Interviewer: The target is a bacterial HEPN domain-containing protein: MNVQHRDLAAGRWQSFPLMVQLANVGSEVERALVWRAKNNSEYSRLALERALELLGLTISDPRHRHRLAELTRLREVLLDYFVGDNQFGSTDSNWRNYFYGFSYAAALIRQAAEKS

The starting binder is a nanobody, numbered sequentially rather than by an antibody scheme: ELQLVESGGGLVQAGGSLTVSCAASGRTSSIAVMAWSRQAPGKERELVAGIPSSGHIEYADTVKGRFTISRDNAKNTLYLQMNSLKPEDTAMYYCAALIPDSVNPRRYSSYWGQGTQVTVSG

Predicted starting complex, target first:
Amino acid sequence: MNVQHRDLAAGRWQSFPLMVQLANVGSEVERALVWRAKNNSEYSRLALERALELLGLTISDPRHRHRLAELTRLREVLLDYFVGDNQFGSTDSNWRNYFYGFSYAAALIRQAAEKS
Amino acid sequence: ELQLVESGGGLVQAGGSLTVSCAASGRTSSIAVMAWSRQAPGKERELVAGIPSSGHIEYADTVKGRFTISRDNAKNTLYLQMNSLKPEDTAMYYCAALIPDSVNPRRYSSYWGQGTQVTVSG
């Protein structure tokens, strides 16, 4: 299942729409949640690091500069939840529901291409 | 079951405006994402605008600033207002929606309409 982030970072990331980029971030966040629930803090941390790396590429994508405040806020809230004191009050369910929306949009994008 | 029926397509002059509509019926309260896609002759079908439940409205770069997606929940109707139309916007426009499974949100059903033709002359 795991797609290597280095292949995505090799320039293909900027060919993806924002919803696909955030769906991929969400896949790594889900892994971080799963490993943390299994008490495997090392694998959870590695998954979080991958999520933050992908989000960093999204933040750096010039197509999204009009959304920079939103994207940097997303990074801040993720760090607060996984590493900080959870001052924003996030829950596992909040994160799953948030990212599932992007996964659903990404599914429609893939299906559109398949219908071609 | 969910049914999607597009309407409002037609012939319009370059620089003009047109609104296409998508009427949803059936399991409309369970929809998590609605979107518009388009397919020009000989081209891949592409998503042009979407409304995900978790996020924000997103537009393809080629239509950003010219097209506006909106939703009337009382009528269960999705709209695409298209302004400053160009000949390259000529395409069949399709409505799409996605309903997640009530038990396993990683699973979903997708629904696509029959399309409505938009032709931009000049």

Where do they meet?

Designer: Mostly along the target helix bearing Tyr100, Tyr104, Leu108 and Gln111, which the binder covers with CDR1, CDR3 and framework residues. CDR2 reaches a neighboring patch around target Met19, Arg67 and Phe102. All structures and binding changes here are computed, with nothing measured experimentally.

Interviewer: With the start as the reference, how does a candidate carrying G55A, P105A and R106I fare?

Designer: Binder Gly55 has no steady contact. Pro105 and Arg106 both rest on target Tyr100, the first also hydrogen-bonding through its backbone to Tyr104, the second forming a salt bridge with Glu30. Predicted affinity is far lower, with no reliable binding pose. Losing the charge pair may contribute, but the substitutions cannot be separated.

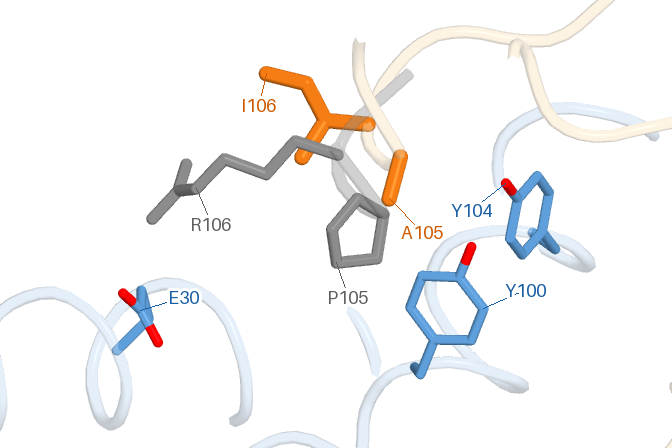
R106I and P105A, with old side chains gray, new ones orange, and target Glu30, Tyr100 and Tyr104 blue. These views use one predicted model apiece and draw its polar contacts as dashes; the text goes by what most predictions agree on, which may be fewer bonds.

Interviewer: What about V33W, A35M and L98V?

Designer: Binder Val33 and Leu98 sit against target Tyr104 and Leu108, while Ala35 grazes the latter. This candidate has much lower predicted affinity and cannot be placed with confidence. Enlarging two side chains while shrinking another may spoil the fit against the helix.

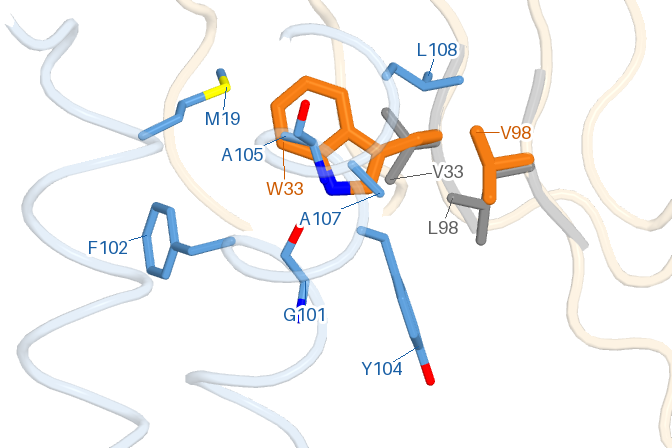
V33W and L98V, laid onto the reference pose, near target Tyr104 and Leu108.

Interviewer: And A96V alone?

Designer: Binder Ala96 touches target Leu108. With valine, predicted affinity is far lower. No dependable pose emerges, but I suspect there is room for a methyl group and little more.

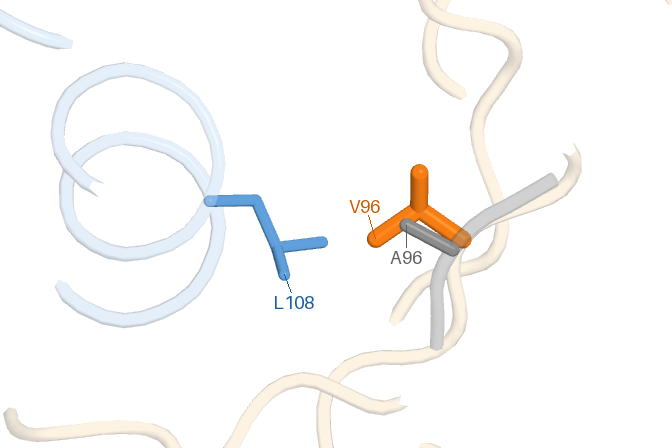
A96V, laid onto the reference pose, beside target Leu108.

Interviewer: What does H56F do?

Designer: Binder His56 hydrogen-bonds to target Arg67 and Glu70 and leans on Phe102. Predicted affinity is higher, making this the reference. Phenylalanine keeps those neighbors and reaches target Leu18, Leu22 and Leu71. Covering that nonpolar surface apparently outweighs losing the hydrogen bonds, along with binder Glu58's salt bridge to target Arg67.

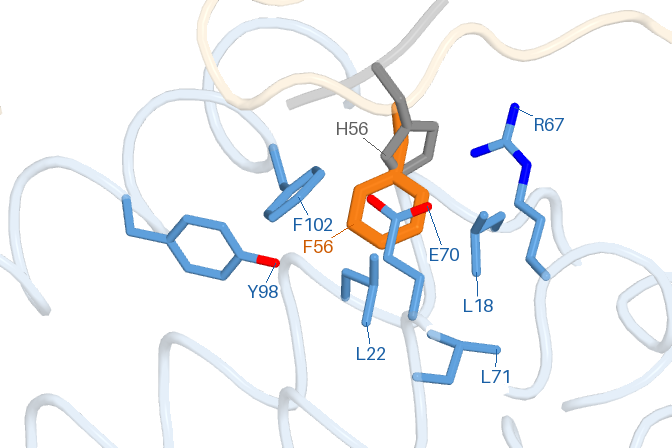
H56F among target Leu18, Leu22, Arg67, Glu70, Leu71 and Phe102.

Interviewer: How about A35V, G50A and L98F?

Designer: Binder Ala35 and Gly50 just brush target Leu108 and Met19, respectively, and Leu98 lies against target Tyr104 and Leu108. Predicted affinity comes out much lower, leaving the pose uncertain. Every substitution adds bulk, so crowding is plausible.

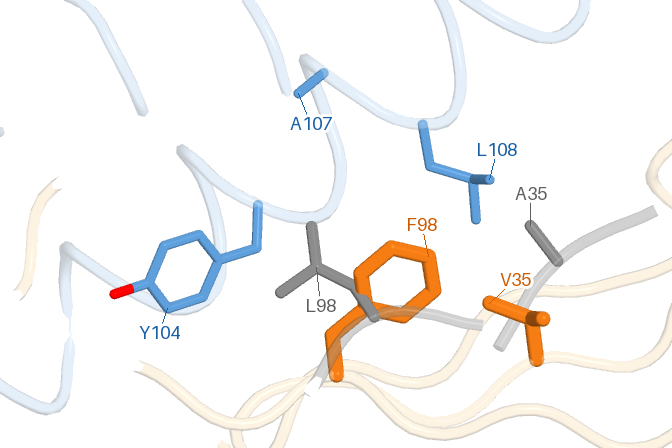
L98F and A35V near target Tyr104, Ala107 and Leu108.

Interviewer: What happens with A96L?

Designer: This again replaces the alanine facing target Leu108. Predicted affinity is far lower, without a credible pose. Leucine would suit a nonpolar neighbor chemically, so size is the likelier problem, as with valine.

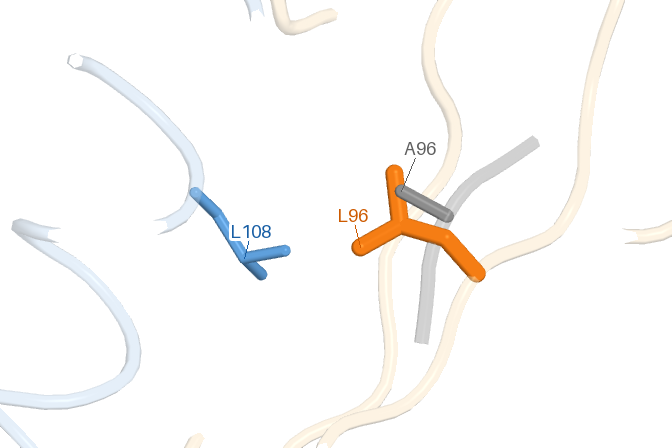
A96L beside target Leu108.

Interviewer: And P105D?

Designer: Binder Pro105 rests on target Tyr100, its backbone bonded to Tyr104. Aspartate gives much lower predicted affinity and no trustworthy pose. A negative charge may be unwelcome against an aromatic ring and near target Glu30.

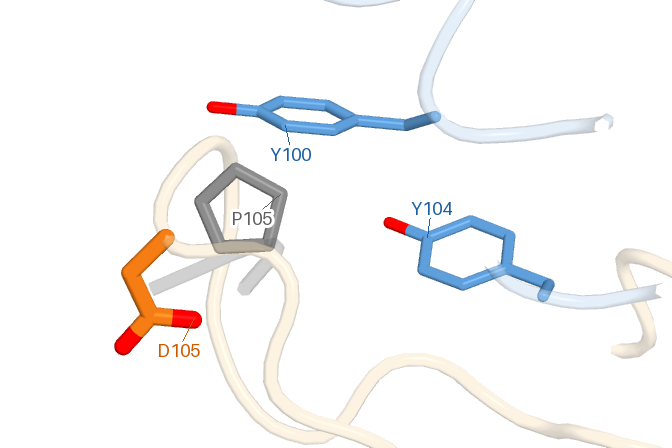
P105D, laid onto the reference pose, with target Tyr100 and Tyr104.

Interviewer: What of A32G, Y108V and S110K together?

Designer: Binder Ala32 touches target Tyr104. Binder Tyr108 covers target Tyr104 and Ala107 and hydrogen-bonds to Arg110, while binder Ser110 bonds to target Gln111. Predicted affinity is far lower, and the binder's placement is unresolved. Lost aromatic packing or a lost hydrogen bond could be responsible.

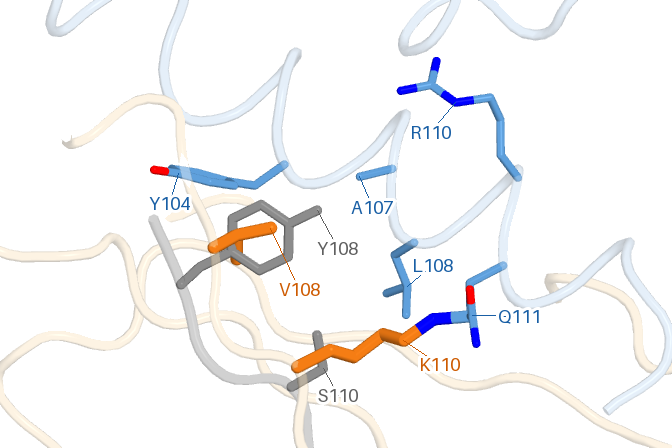
Y108V and S110K near target Tyr104, Ala107, Arg110 and Gln111.

Interviewer: How does L98I compare?

Designer: Binder Leu98 contacts target Tyr104 and Leu108. Isoleucine has higher predicted affinity, and this candidate becomes the reference. The partners stay the same, although binder Val33 trades target Leu108 for Gly101. Branching nearer the backbone may fit better, but the contacts do not settle why.

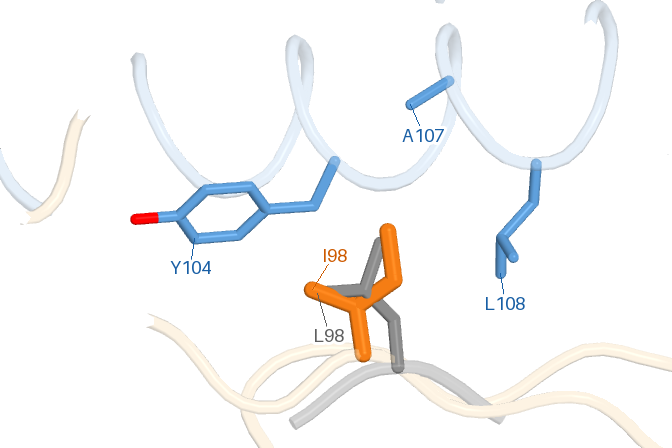
L98I against target Tyr104, Ala107 and Leu108.

Interviewer: What about P100G, R106A and Y108R?

Designer: Binder Pro100 touches target Tyr104, binder Arg106 meets target Glu30 and Tyr100, and binder Tyr108 meets target Tyr104, Ala107 and Arg110. Predicted affinity is much lower, with no convincing pose. Possible causes include a looser loop, the missing salt bridge and a positive charge near target Arg110.

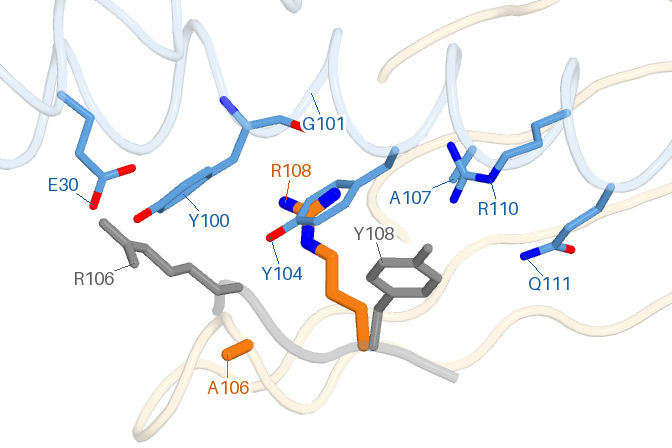
Y108R and R106A, laid onto the reference pose, near target Glu30, Tyr100, Tyr104 and Arg110.

Interviewer: And Y108G by itself?

Designer: It removes the side chain that lies on target Tyr104 and Ala107 and bonds to Arg110. Predicted affinity is lower. Glycine makes no lasting contact, which suggests the tyrosine's interactions contribute.

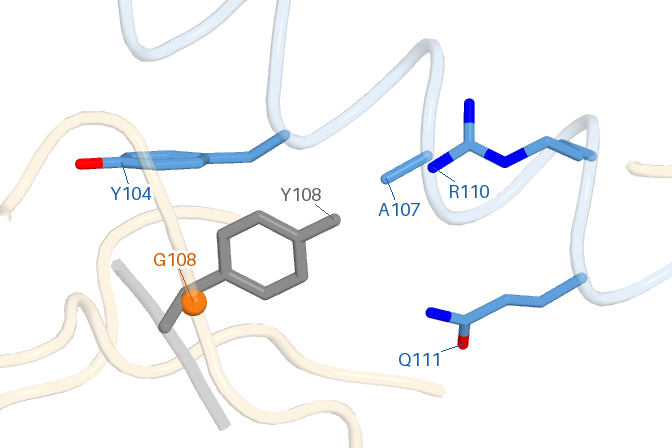
Y108G beside target Tyr104, Ala107 and Arg110.

Interviewer: What does P52A change?

Designer: Binder Pro52 sits against target Met19, Gly101 and Phe102. Predicted affinity is about the same, so the reference keeps proline. Alanine only skims target Met19 and Phe102, but new contacts elsewhere, such as binder Phe56 on Met19, may compensate.

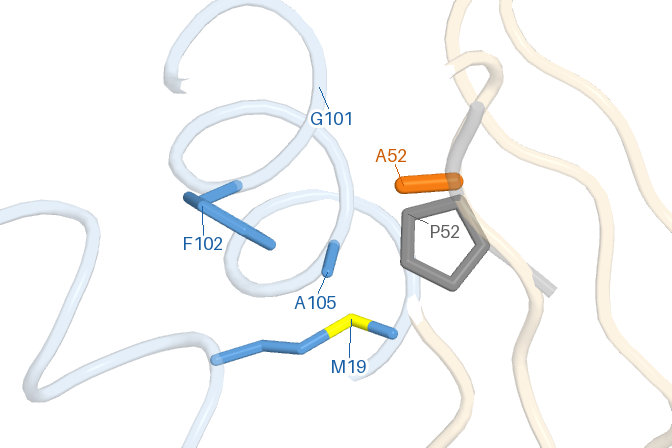
P52A near target Met19, Gly101 and Phe102.

Interviewer: How do P52L, F56M and P105Y fare together?

Designer: Binder Pro52 has those same partners, Phe56 lies among target residues including Leu22, Arg67, Leu71 and Phe102, and binder Pro105 meets target Tyr100 and Tyr104. Predicted affinity is higher, and all three substitutions enter the reference.

Leu52 keeps proline's partners, and Met56 touches target Leu18, Arg67 and Phe102. Tyr105 adds contact with target Arg96 and a hydrogen bond to Glu30. Binder Glu58 also gains a bond to the backbone of target Met19. Flexible nonpolar side chains may seat CDR2 better, though this candidate cannot apportion credit.

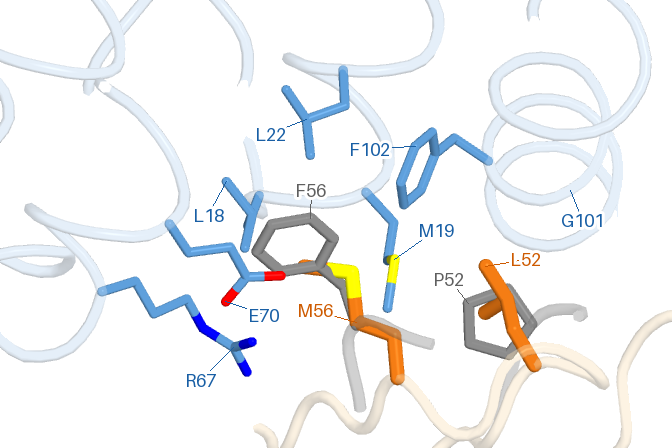
F56M and P52L among target Leu18, Met19, Arg67, Gly101 and Phe102.

Interviewer: What about L52Y?

Designer: Binder Leu52 nestles against target Met19, Gly101 and Phe102. With tyrosine, predicted affinity is far lower. The ring touches target Met19 and Ala105 but leaves Gly101 and Phe102, and binder Glu58 swaps its bond to target Leu18's backbone for a salt bridge with Arg67. Tyrosine is probably too bulky here.

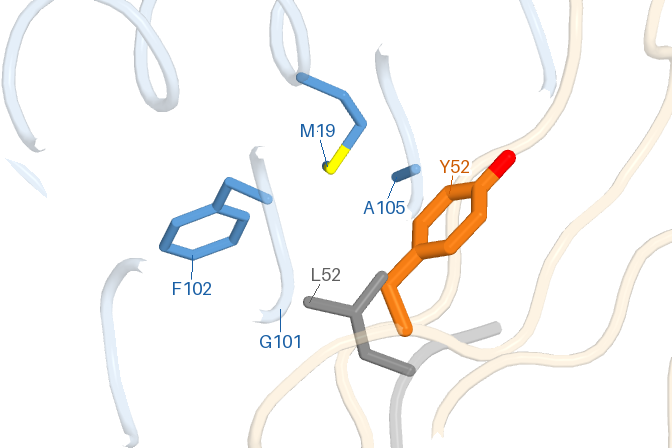
L52Y near target Met19, Gly101, Phe102 and Ala105.

Interviewer: And Y105P?

Designer: Binder Tyr105 contacts target Glu30, Arg96 and Tyr100, with its backbone bonded to Tyr104. Predicted affinity is essentially unchanged, and the reference retains tyrosine. Proline preserves just the Tyr100 contact and the backbone bond, so tyrosine's extra interactions seem dispensable. The earlier gain therefore probably comes from P52L, F56M or both.

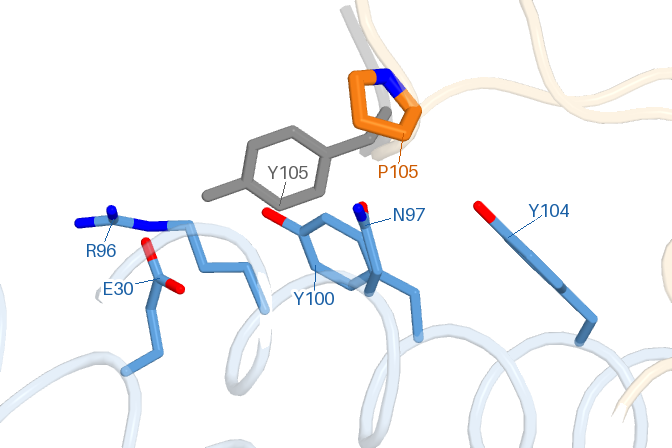
Y105P with target Glu30, Arg96, Tyr100 and Tyr104.

Interviewer: What happens with A97V, Y105F and R106Y?

Designer: Binder Ala97 grazes target Leu108, while Tyr105 and Arg106 both engage target Glu30 and Tyr100. This candidate's predicted affinity is lower. Valine still only grazes, and both new rings touch Tyr100 without bonding to Glu30. Since Tyr105's bond seems dispensable, the lost salt bridge is a likelier cause, though binder Glu58 also loses its bonds to the target backbone.

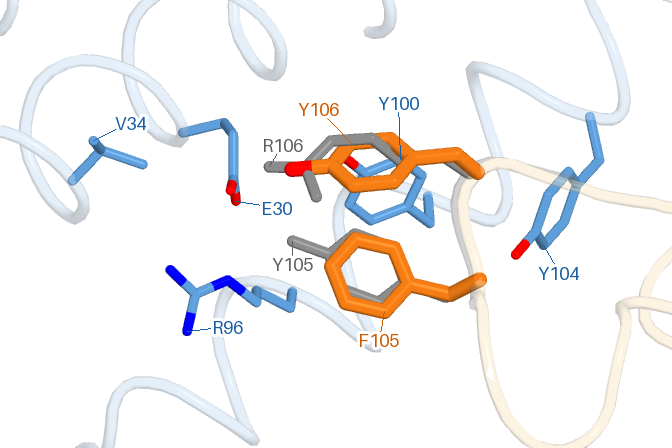
Y105F and R106Y near target Glu30, Arg96, Tyr100 and Tyr104.

Interviewer: How about A96W, I98V and R106K?

Designer: Binder Ala96 and Ile98 share target Leu108, with Ile98 also on target Tyr104, and binder Arg106 pairs with target Glu30. Predicted affinity is much lower, and no pose is reliable. Tryptophan at 96 is a natural suspect given valine and leucine there, but its effect is not isolated.

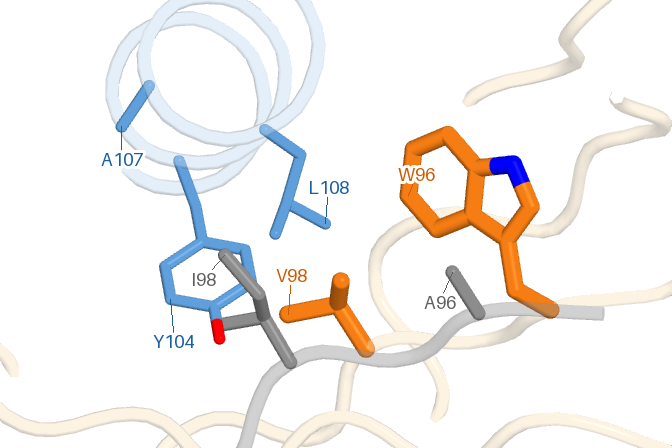
I98V and A96W beside target Tyr104, Ala107 and Leu108.

Interviewer: And I57V, Y105H and S110R?

Designer: Binder Ile57 bonds through its backbone to target Arg67, Tyr105 reaches target Glu30, Arg96 and Tyr100, and binder Ser110 bonds to target Gln111. Predicted affinity is far lower. Valine keeps the backbone bond, while histidine loses Glu30 and Arg96. Arginine gives up Gln111 for target Leu108 and a salt bridge with Glu114, as binder Leu47 and Trp112 lose Leu108. The long side chain may displace framework packing, though the other substitutions could contribute.

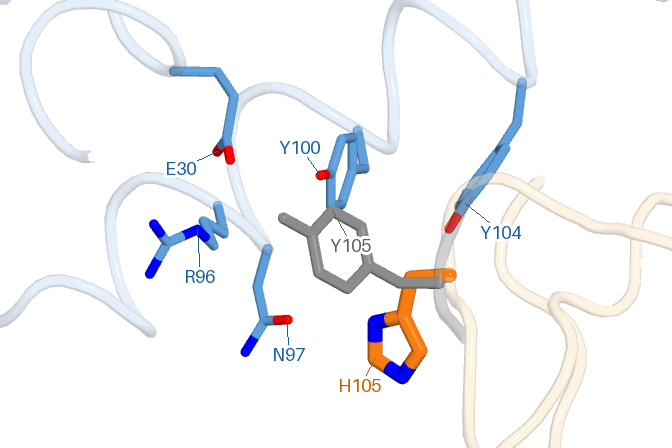
Y105H near target Glu30, Arg96, Tyr100 and Tyr104.

Interviewer: Which candidate ranks highest overall?

Designer: The one differing from the start by P52L, H56M, L98I and P105Y. Its predicted affinity is far higher than the start's, and its interface is modelled with confidence.

Its sequence is: ELQLVESGGGLVQAGGSLTVSCAASGRTSSIAVMAWSRQAPGKERELVAGILSSGMIEYADTVKGRFTISRDNAKNTLYLQMNSLKPEDTAMYYCAAIIPDSVNYRRYSSYWGQGTQVTVSG

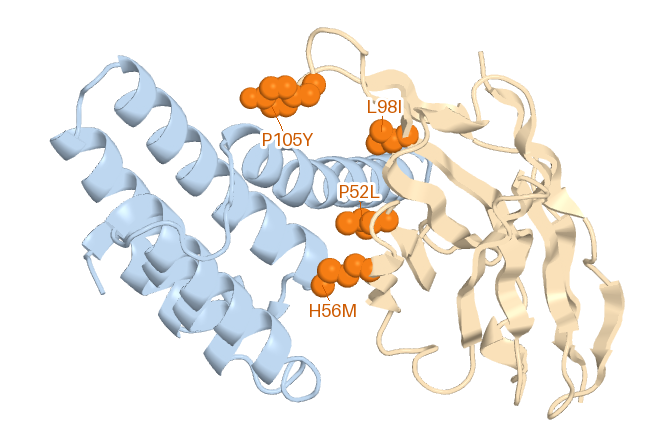
The whole final complex, with the target pale blue, the binder pale orange and side chains differing from the start as orange spheres.

Interviewer: What does this target want from a binder?

Designer: The predictions favor a close nonpolar fit around target Tyr104 and Leu108. On the binder, that means a small alanine at 96, isoleucine over leucine at 98 and tyrosine at 108, supported by Ala32, Val33, Pro100 and framework Leu47 and Trp112.

At the patch around target Leu18, Met19 and Phe102, they favor hydrophobic CDR2 side chains: phenylalanine over histidine at 56, or methionine there paired with leucine at 52. Binder position 105 accepts proline or tyrosine against target Tyr100. Binder Arg106 and Ser110 look worth keeping for their polar bonds to target Glu30 and Gln111, although that evidence comes only from combined substitutions.

The predictions argue against extra bulk at binder position 96, tyrosine at 52, aspartate at 105 and removing the side chain at 108.